Fitting a nanobody to a Chryseobacterium immunity protein

A surface that mixes charged side chains, aromatic rings and exposed loop backbone poses a difficult chemical problem: a partner must cover the nonpolar parts while compensating the polar groups for the water they lose. The site studied here, on an Immunity protein 35 domain-containing protein from Chryseobacterium, was of this kind.

Target sequence, possibly one domain of the protein: MLSENEIINVAKTYLAAIEKKVGEPLILPQELMIKKKYGIYFIYHSKKYWETKDWEEKLLGNAPFLVESKSGKIIEFGTSRGIDFYIEEYEAGRLPDMPRLSDFQ

Starting nanobody (VHH) sequence: QVQLVQSGGGLVQAGGSLRLSCAASVRVSSLIETGWYRQAPGKQRELVADIARSGSIDYADSGKGRFTISRDNAKNTVYLQMNRLKPEDTAVYYCHADDGSSPSPFAWGQGTQVTVSS

Here is the predicted structure of the unmutated complex.
């Protein structure tokens, strides 16, 4: 079982890969983390949006992801549904068949 | 897509108060972010207040100490209480929400005019 700090470190490493693909600084706001016994759901944003709240700097397609506490496994979701839909699917044992960022060229 | 319906604007004298309401088509507790922006004529739409799912709140300096954002999960409504209103608060106020879905960065309410007379 990973500690909370270990889970956050996994998420930050994953975000660095997303940051490289998106081409701008990103952030994982602590106030947007959704903590469960089985892991933490993360929502990321552009750093510009988060620091300035200029809505025009807000990313599109910033899919939320889960880091599982047992293994540190990352599960990417999508943006076609709200975050509660994906949480419900995960908790029901219905793994989402979602495109990962690595699947887009 | 989240639908947002606003109410509560109007004309008020300087020093007065108004409460803005924003009813959501989804549970407000499920929103990643929600709150208000405002737009005065000839100006860009600017932050007023934002509340994250966790309950963490961000207020713009222009309304800090005078404005209070809150959520009522039972009524599926977000409120902006505006006290000690000034003429410079005159603007169209837009509520916003993000539940993590596309196609836009926010869902927006229809807007409500707030006019503060001196």
């Amino acid at each position: 079982m990973l500690s909370e700090n270990e889970i956050i470190n996994v998420a930050k490493t994953y975000l660095a890969a997303i940051e490289k693909k998106v081409g701008e600084p990103l952030i994982l706001p602590q106030e947007l983390m959704i903590k469960k016994k089985y892991g933490i759901y993360f929502i990321y944003h552009s750093k510009k949006y988060w620091e300035t709240k200029d809505w025009e700097e807000k990313l599109l397609g910033n899919a939320p992801f889960l880091v599982e506490s047992k293994s540190g496994k990352i599960i990417e979701f999508g943006t076609s549904r709200g975050i509660d839909f994906y949480i419900e699917e995960y908790e029901a044992g219905r793994l989402p068949d979602m495109p990962r960022l690595s699947d887009f060229q | 897509q989240v639908q947002l319906v606003q109410s509560g604007g109007g004309l008020v004298q300087a020093g007065g108060s108004l409460r803005l309401s924003c009813a959501a088509s989804v549970r407000v507790s499920s929103l990643i972010e929600t709150g208000w922006y405002r737009q005065a004529p000839g100006k860009q739409r600017e932050l007023v207040a934002d509340i994250a799912r966790s309950g963490s709140i961000d207020y713009a300096d222009s309304g800090k100490g005078r404005f209070t954002i809150s959520r009522d999960n039972a009524k599926n409504t977000v409120y902006l209480q505006m006290n000690r209103l000034k003429p410079e608060d005159t603007a169209v106020y837009y509520c916003h929400a993000d539940d993590g879905s596309s196609p836009s960065p926010f869902a927006w309410g229809q807007g409500t005019q707030v006019t503060v007379s001196s």

All structures and binding outcomes here were predicted by computation, and none was measured in an assay. Numbering is sequential along each chain rather than by an antibody scheme.

In the starting model, the binder's CDR1 loop met target I43, Y49 and K53, its CDR2 lay against target E31, and its CDR3 stretched from the target loop around R81 to the helix bearing W55. Each design carried one or more swaps in the binder and was compared with the reference, the best design up to that point.

1. Swapping G to T at position 100 made predicted affinity far lower. This CDR3 glycine had only grazed target G78, T79 and R81, and the variant could not be placed reliably. The loop may have needed glycine's small size or backbone freedom.

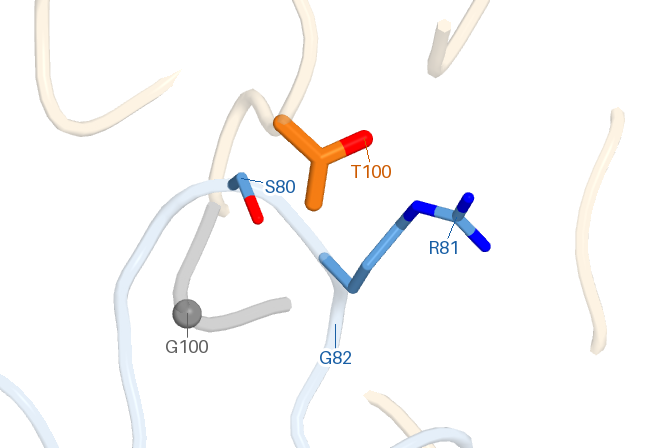
G to T at position 100, overlaid on the reference pose, with the old residue gray, the new one orange and target S80, R81 and G82 blue. Here and below, any dashes link polar atoms that lie close in one sampled model; the text follows the consensus of the predictions, so the two can differ.

2. With A to T at position 52, the modelled interface improved greatly, and this design became the reference. In CDR2, alanine had rested on target E31, whereas threonine lay against target L32. Its methyl group plausibly suited the leucine, outweighing the loss of packing between binder S54 and target E31.

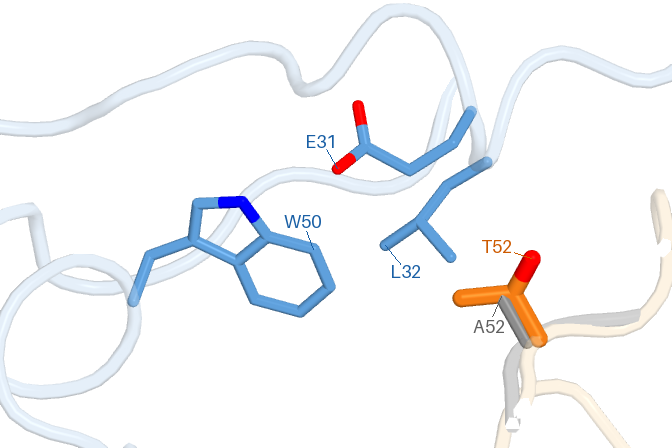
A to T at position 52, beside target E31, L32 and W50.

3. This design combined S to H at position 30, E to P at 33, D to T at 50 and G to Q at 100, and came out far behind in the prediction. The binder adopted another pose, with its H30 at target E24 and L60 and its Q100 against target I43 and P64. Binder E33 and D50 had both formed salt bridges with target K53, and their replacements held no steady contact, a likely cost that was not isolated.

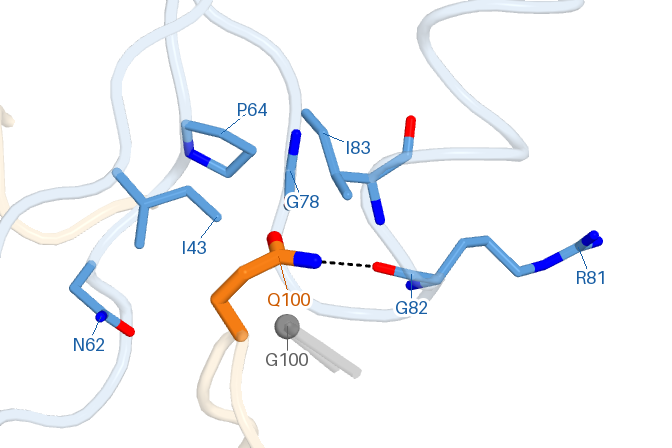
G to Q at position 100, among target I43, N62, P64 and R81.

4. After I to D at position 32, T to E at 52 and D to H at 58, predicted affinity was much lower. No dependable pose emerged. Binder I32 had nestled among target L32, I43 and I83, binder T52 had shared that leucine, and binder D58 had merely brushed target K53. Bringing carboxylates to a nonpolar patch was probably costly.

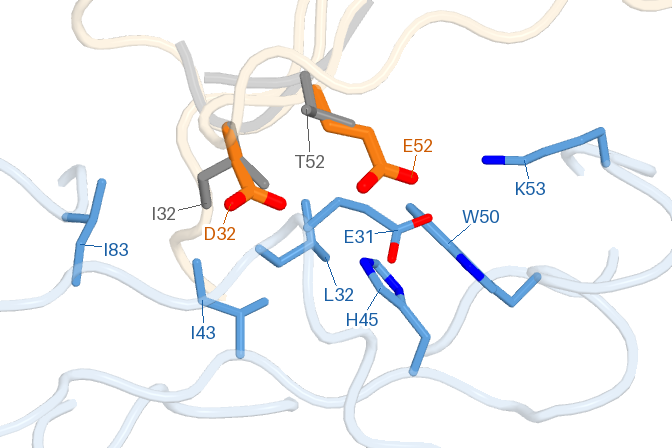
I to D at position 32 and T to E at 52, overlaid on the reference pose near target L32, I43 and I83.

5. On its own, S to N at position 54 was expected to hurt badly. The CDR2 serine had hydrogen-bonded to the backbone of target E31. The variant had no trustworthy pose, so its contacts could not explain why asparagine fared poorly in this background.

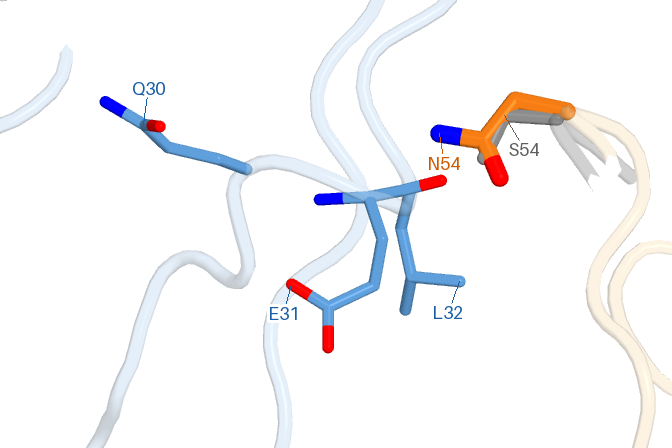
S to N at position 54, overlaid on the reference pose beside target Q30, E31 and L32.

6. With S to K at position 54, D to L at 99, G to N at 100 and S to Q at 101, the modelled interface deteriorated severely. Binder S54 and D99 had bonded to the backbone of target E31 and I83, respectively, and binder S101 had leaned on target R81. With two loops altered and no reliable placement, no single swap could be blamed.

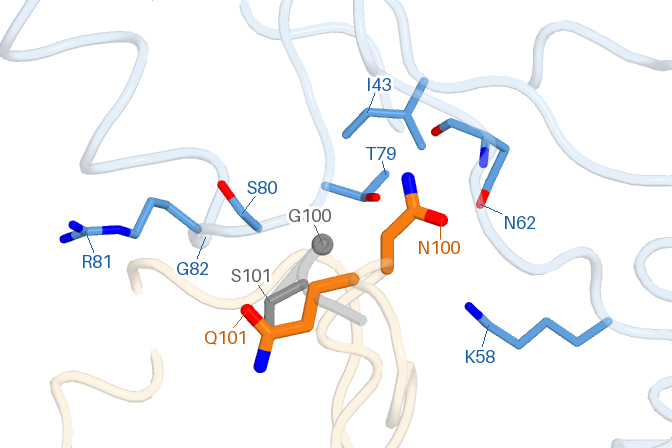
G to N at position 100 and S to Q at 101, overlaid on the reference pose near target N62, T79 and R81.

7. Changing D to F at position 50 left predicted affinity far lower. The CDR2 aspartate had paired with target K53, and a phenyl ring cannot form that salt bridge. Lost charge, added bulk or both may explain why the model found no convincing pose.

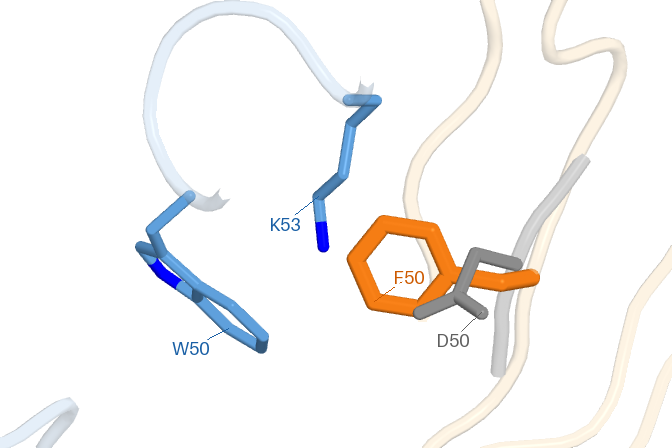
D to F at position 50, overlaid on the reference pose by target W50 and K53.

8. The design with S to R at position 30 fell far behind in the prediction. This CDR1 serine had skimmed target I83 and D84. Arginine instead bonded to the backbone of target K58 and lay against target L60 in a different pose, apparently a poor trade for the original arrangement.

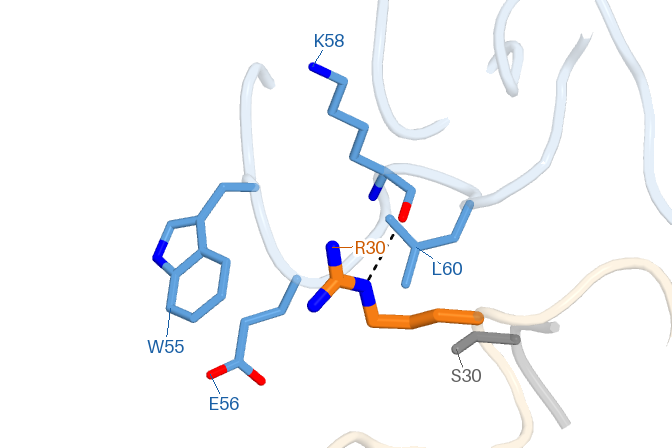
S to R at position 30, with the reference laid onto the new pose near target K58 and L60.

9. Together, S to T at position 54, G to S at 100 and S to R at 104 were expected to hurt. Binder T54 kept the backbone bond to target E31, binder S100 gained one to target I83, and position 104 still hardly reached target L60. However, binder P105 lost its packing against target W55, which may have outweighed the added hydrogen bond.

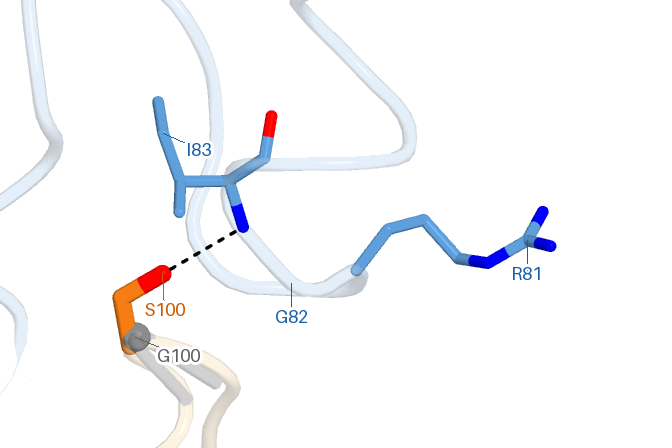
G to S at position 100, beside target R81, G82 and I83.

10. Swapping E to Y at position 33 caused the modelled interface to deteriorate sharply. The CDR1 tyrosine kept a hydrogen bond to target Y49 and lay against target L32, H45 and W50, but the salt bridge to target K53 vanished. Contacts elsewhere were reshuffled, including loss of a bond from binder S102 to target T79. Aromatic packing seemed no substitute for the charge pair.

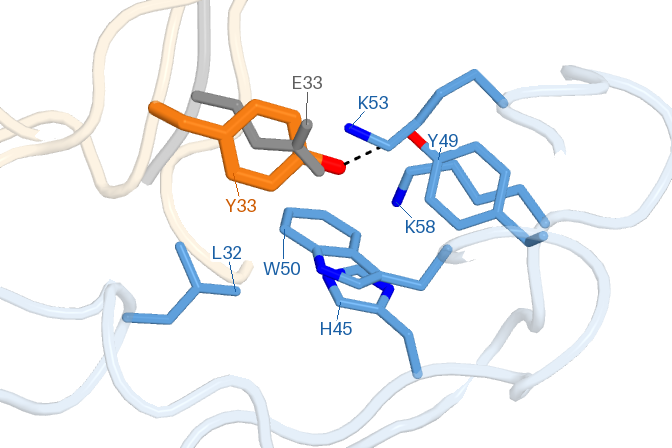
E to Y at position 33, among target H45, Y49, W50 and K53.

11. A design with S to T at position 30, D to H at 58 and S to T at 104 came out ahead in the prediction and became the reference. Binder T30 rested against target D84, which serine had scarcely reached, while positions 58 and 104 remained at the fringes of target K53 and L60. The new packing was a plausible cause, though no swap was tested alone.

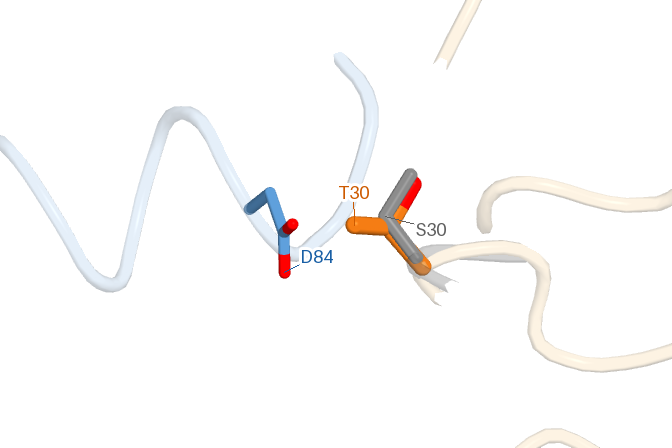
S to T at position 30, next to target D84.

12. Reverting H to D at position 58, along with S to N at 101 and S to G at 102, made predicted affinity much lower. The pose shifted, bringing binder D58 to target R81 and the altered CDR3 residues toward target E76. Their former contacts with target R81 and T79 disappeared, as did some packing against target Y49, W55 and K58. Binder S102 may have helped hold the loop in register.

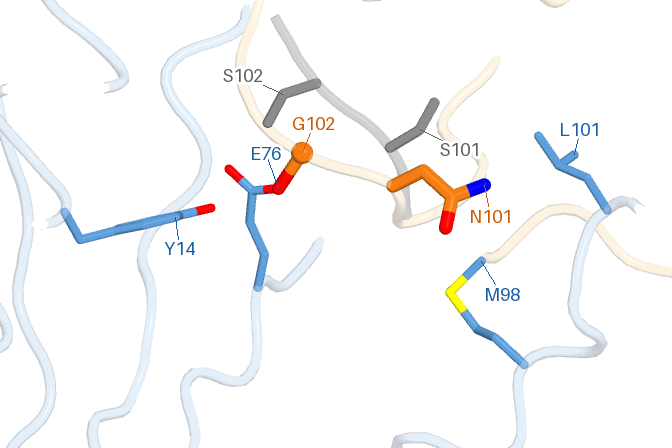
S to N at position 101 and S to G at 102, with the reference laid onto the new pose near target E76 and L101.

13. The single swap S to D at position 101 was expected to hurt greatly. Aspartate still lay against target R81 and also reached target S80, but formed no salt bridge, while binder I32 lost its packing against target I83. The carboxylate may have shed water without gaining a partner, despite the nearby arginine.

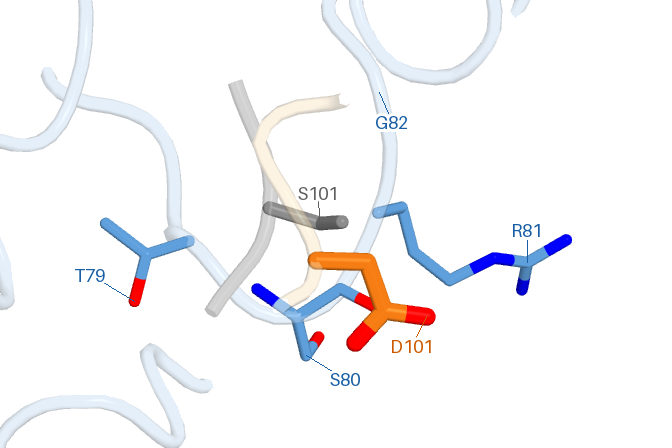
S to D at position 101, beside target S80 and R81.

14. With T to L at position 52, I to A at 57, G to N at 100 and S to G at 101, the modelled interface deteriorated. Binder L52 spread over target E31, L32 and W50, and binder N100 bonded to the backbone of target G78 and R81. Position 57 stayed out of steady contact, and 101 loosened. Meanwhile CDR1 lost packing against target Y49, W50 and I83, suggesting that the local gains unseated a neighbouring loop.

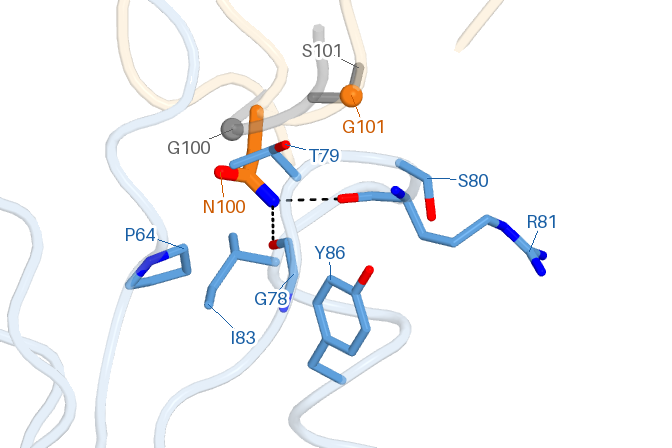
G to N at position 100 and S to G at 101, near target P64, G78 and R81.

15. Changing F to L at position 106 put the design far behind in the prediction. The CDR3 phenylalanine had fitted among target Y49, W55 and K58, and the variant could not be positioned with confidence. Leucine, although hydrophobic, probably lacked the broad, flat face that suited these neighbours.

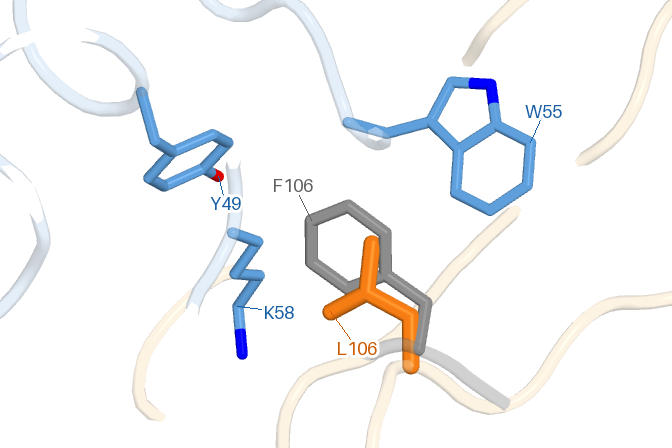
F to L at position 106, overlaid on the reference pose among target Y49, W55 and K58.

16. After G to H at position 100, predicted affinity was lower. Where glycine had made only glancing contacts, histidine bonded to the backbone of target N62 and met target P64. Yet binder D99 lost both its packing against target G82 and its main-chain bond to target I83, as though the loop had moved to make room.

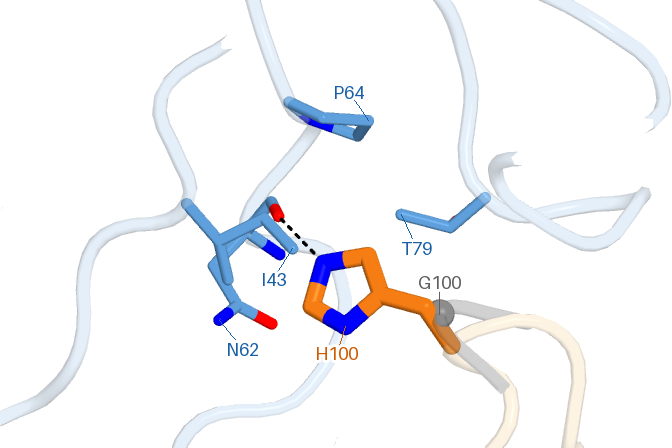
G to H at position 100, near target N62 and P64.

17. Combining R to F at position 53, D to N at 99 and S to R at 102 was expected to hurt severely. Binder F53 covered target L32, I34 and I43 but gave up arginine's salt bridge to target D84. Binder R102 added bonds to target L60 and N62, whereas binder N99 lost the main-chain bond to target I83. The losses at these adjacent target residues may have dominated.

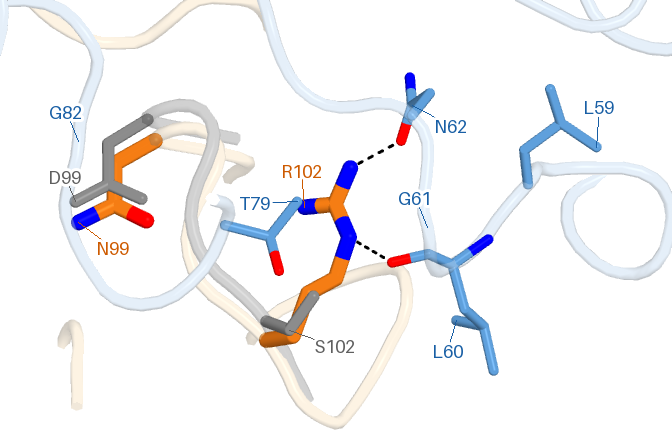
D to N at position 99 and S to R at 102, near target L60, N62, T79 and G82.

18. With I to L at position 32, S to N at 54, S to N at 101 and P to H at 103, the modelled interface improved, giving a new reference. Binder L32 kept target I43 and I83 but released target L32, and binder N54 traded a hydrogen bond for packing at target E31. In CDR3, N101 bonded to the backbone of target S80 and R81, H103 bonded to target T79, and S102 gave up one bond to T79 while gaining bonds to target G61. This network plausibly supplied the gain, though no swap was isolated. Both asparagines had appeared in losing designs, so their effects probably depended on context.

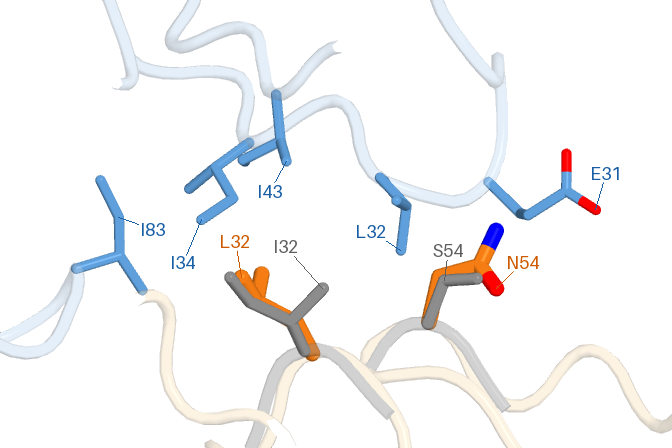
I to L at position 32 and S to N at 54, near target E31, I43 and I83.

19. The design carrying E to D at position 33, D to W at 98, G to E at 100 and H to S at 103 had far lower predicted affinity. No credible pose remained. Binder E33 and D98 had formed salt bridges with target K53 and K58, and binder H103 had bonded to target T79. Disturbing any of these, or replacing the glycine, could have contributed.

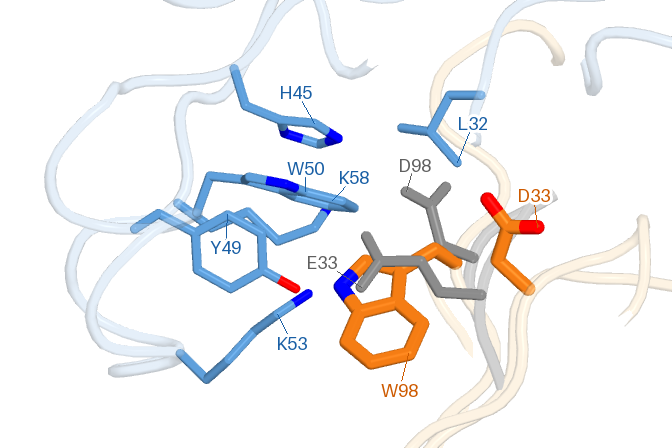
E to D at position 33 and D to W at 98, overlaid on the reference pose near target Y49, K53 and K58.

Design 18 was the best overall, with a confidently modelled interface, and came out far ahead of the start in the prediction. It retained the swaps of designs 2, 11 and 18, giving the binder T30, L32, T52, N54, H58, N101, H103 and T104.

Final sequence: QVQLVQSGGGLVQAGGSLRLSCAASVRVSTLLETGWYRQAPGKQRELVADITRNGSIHYADSGKGRFTISRDNAKNTVYLQMNRLKPEDTAVYYCHADDGNSHTPFAWGQGTQVTVSS

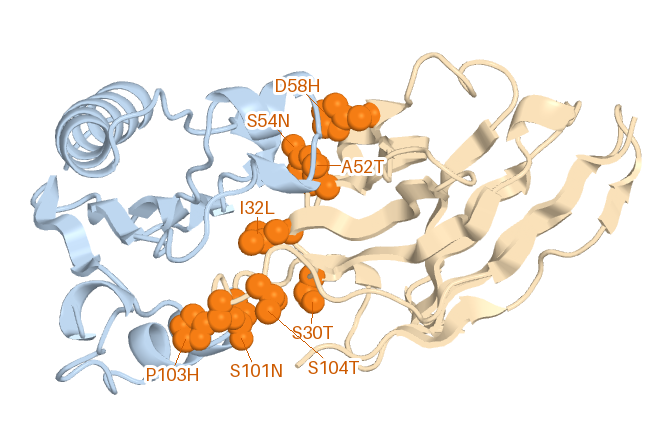
The final complex, with the target pale blue, the binder pale orange and side chains that differ from the start as orange spheres.

The predictions favored a binder that kept its charge pairs: E33 and D50 with target K53, D98 with target K58, and R53 with target D84. Single swaps supported this only at positions 33 and 50. They also favored an aromatic F106 against target Y49 and W55, an aliphatic residue at position 32 against target I43 and I83, and a compact threonine at 52 against target L32. Binder Y37, P105 and W108 also covered target W55 but were never varied.

Along the target loop from T79 to R81, the predictions favored glycine at binder position 100, followed by hydrogen-bonding side chains such as N101, S102 and H103, with the main-chain bond from binder D99 to target I83 intact. They disfavored every replacement tried for the glycine, aspartate at 101, arginine at 30 and aromatic rings in place of salt-bridging residues. New contacts that displaced these anchors were generally expected to hurt.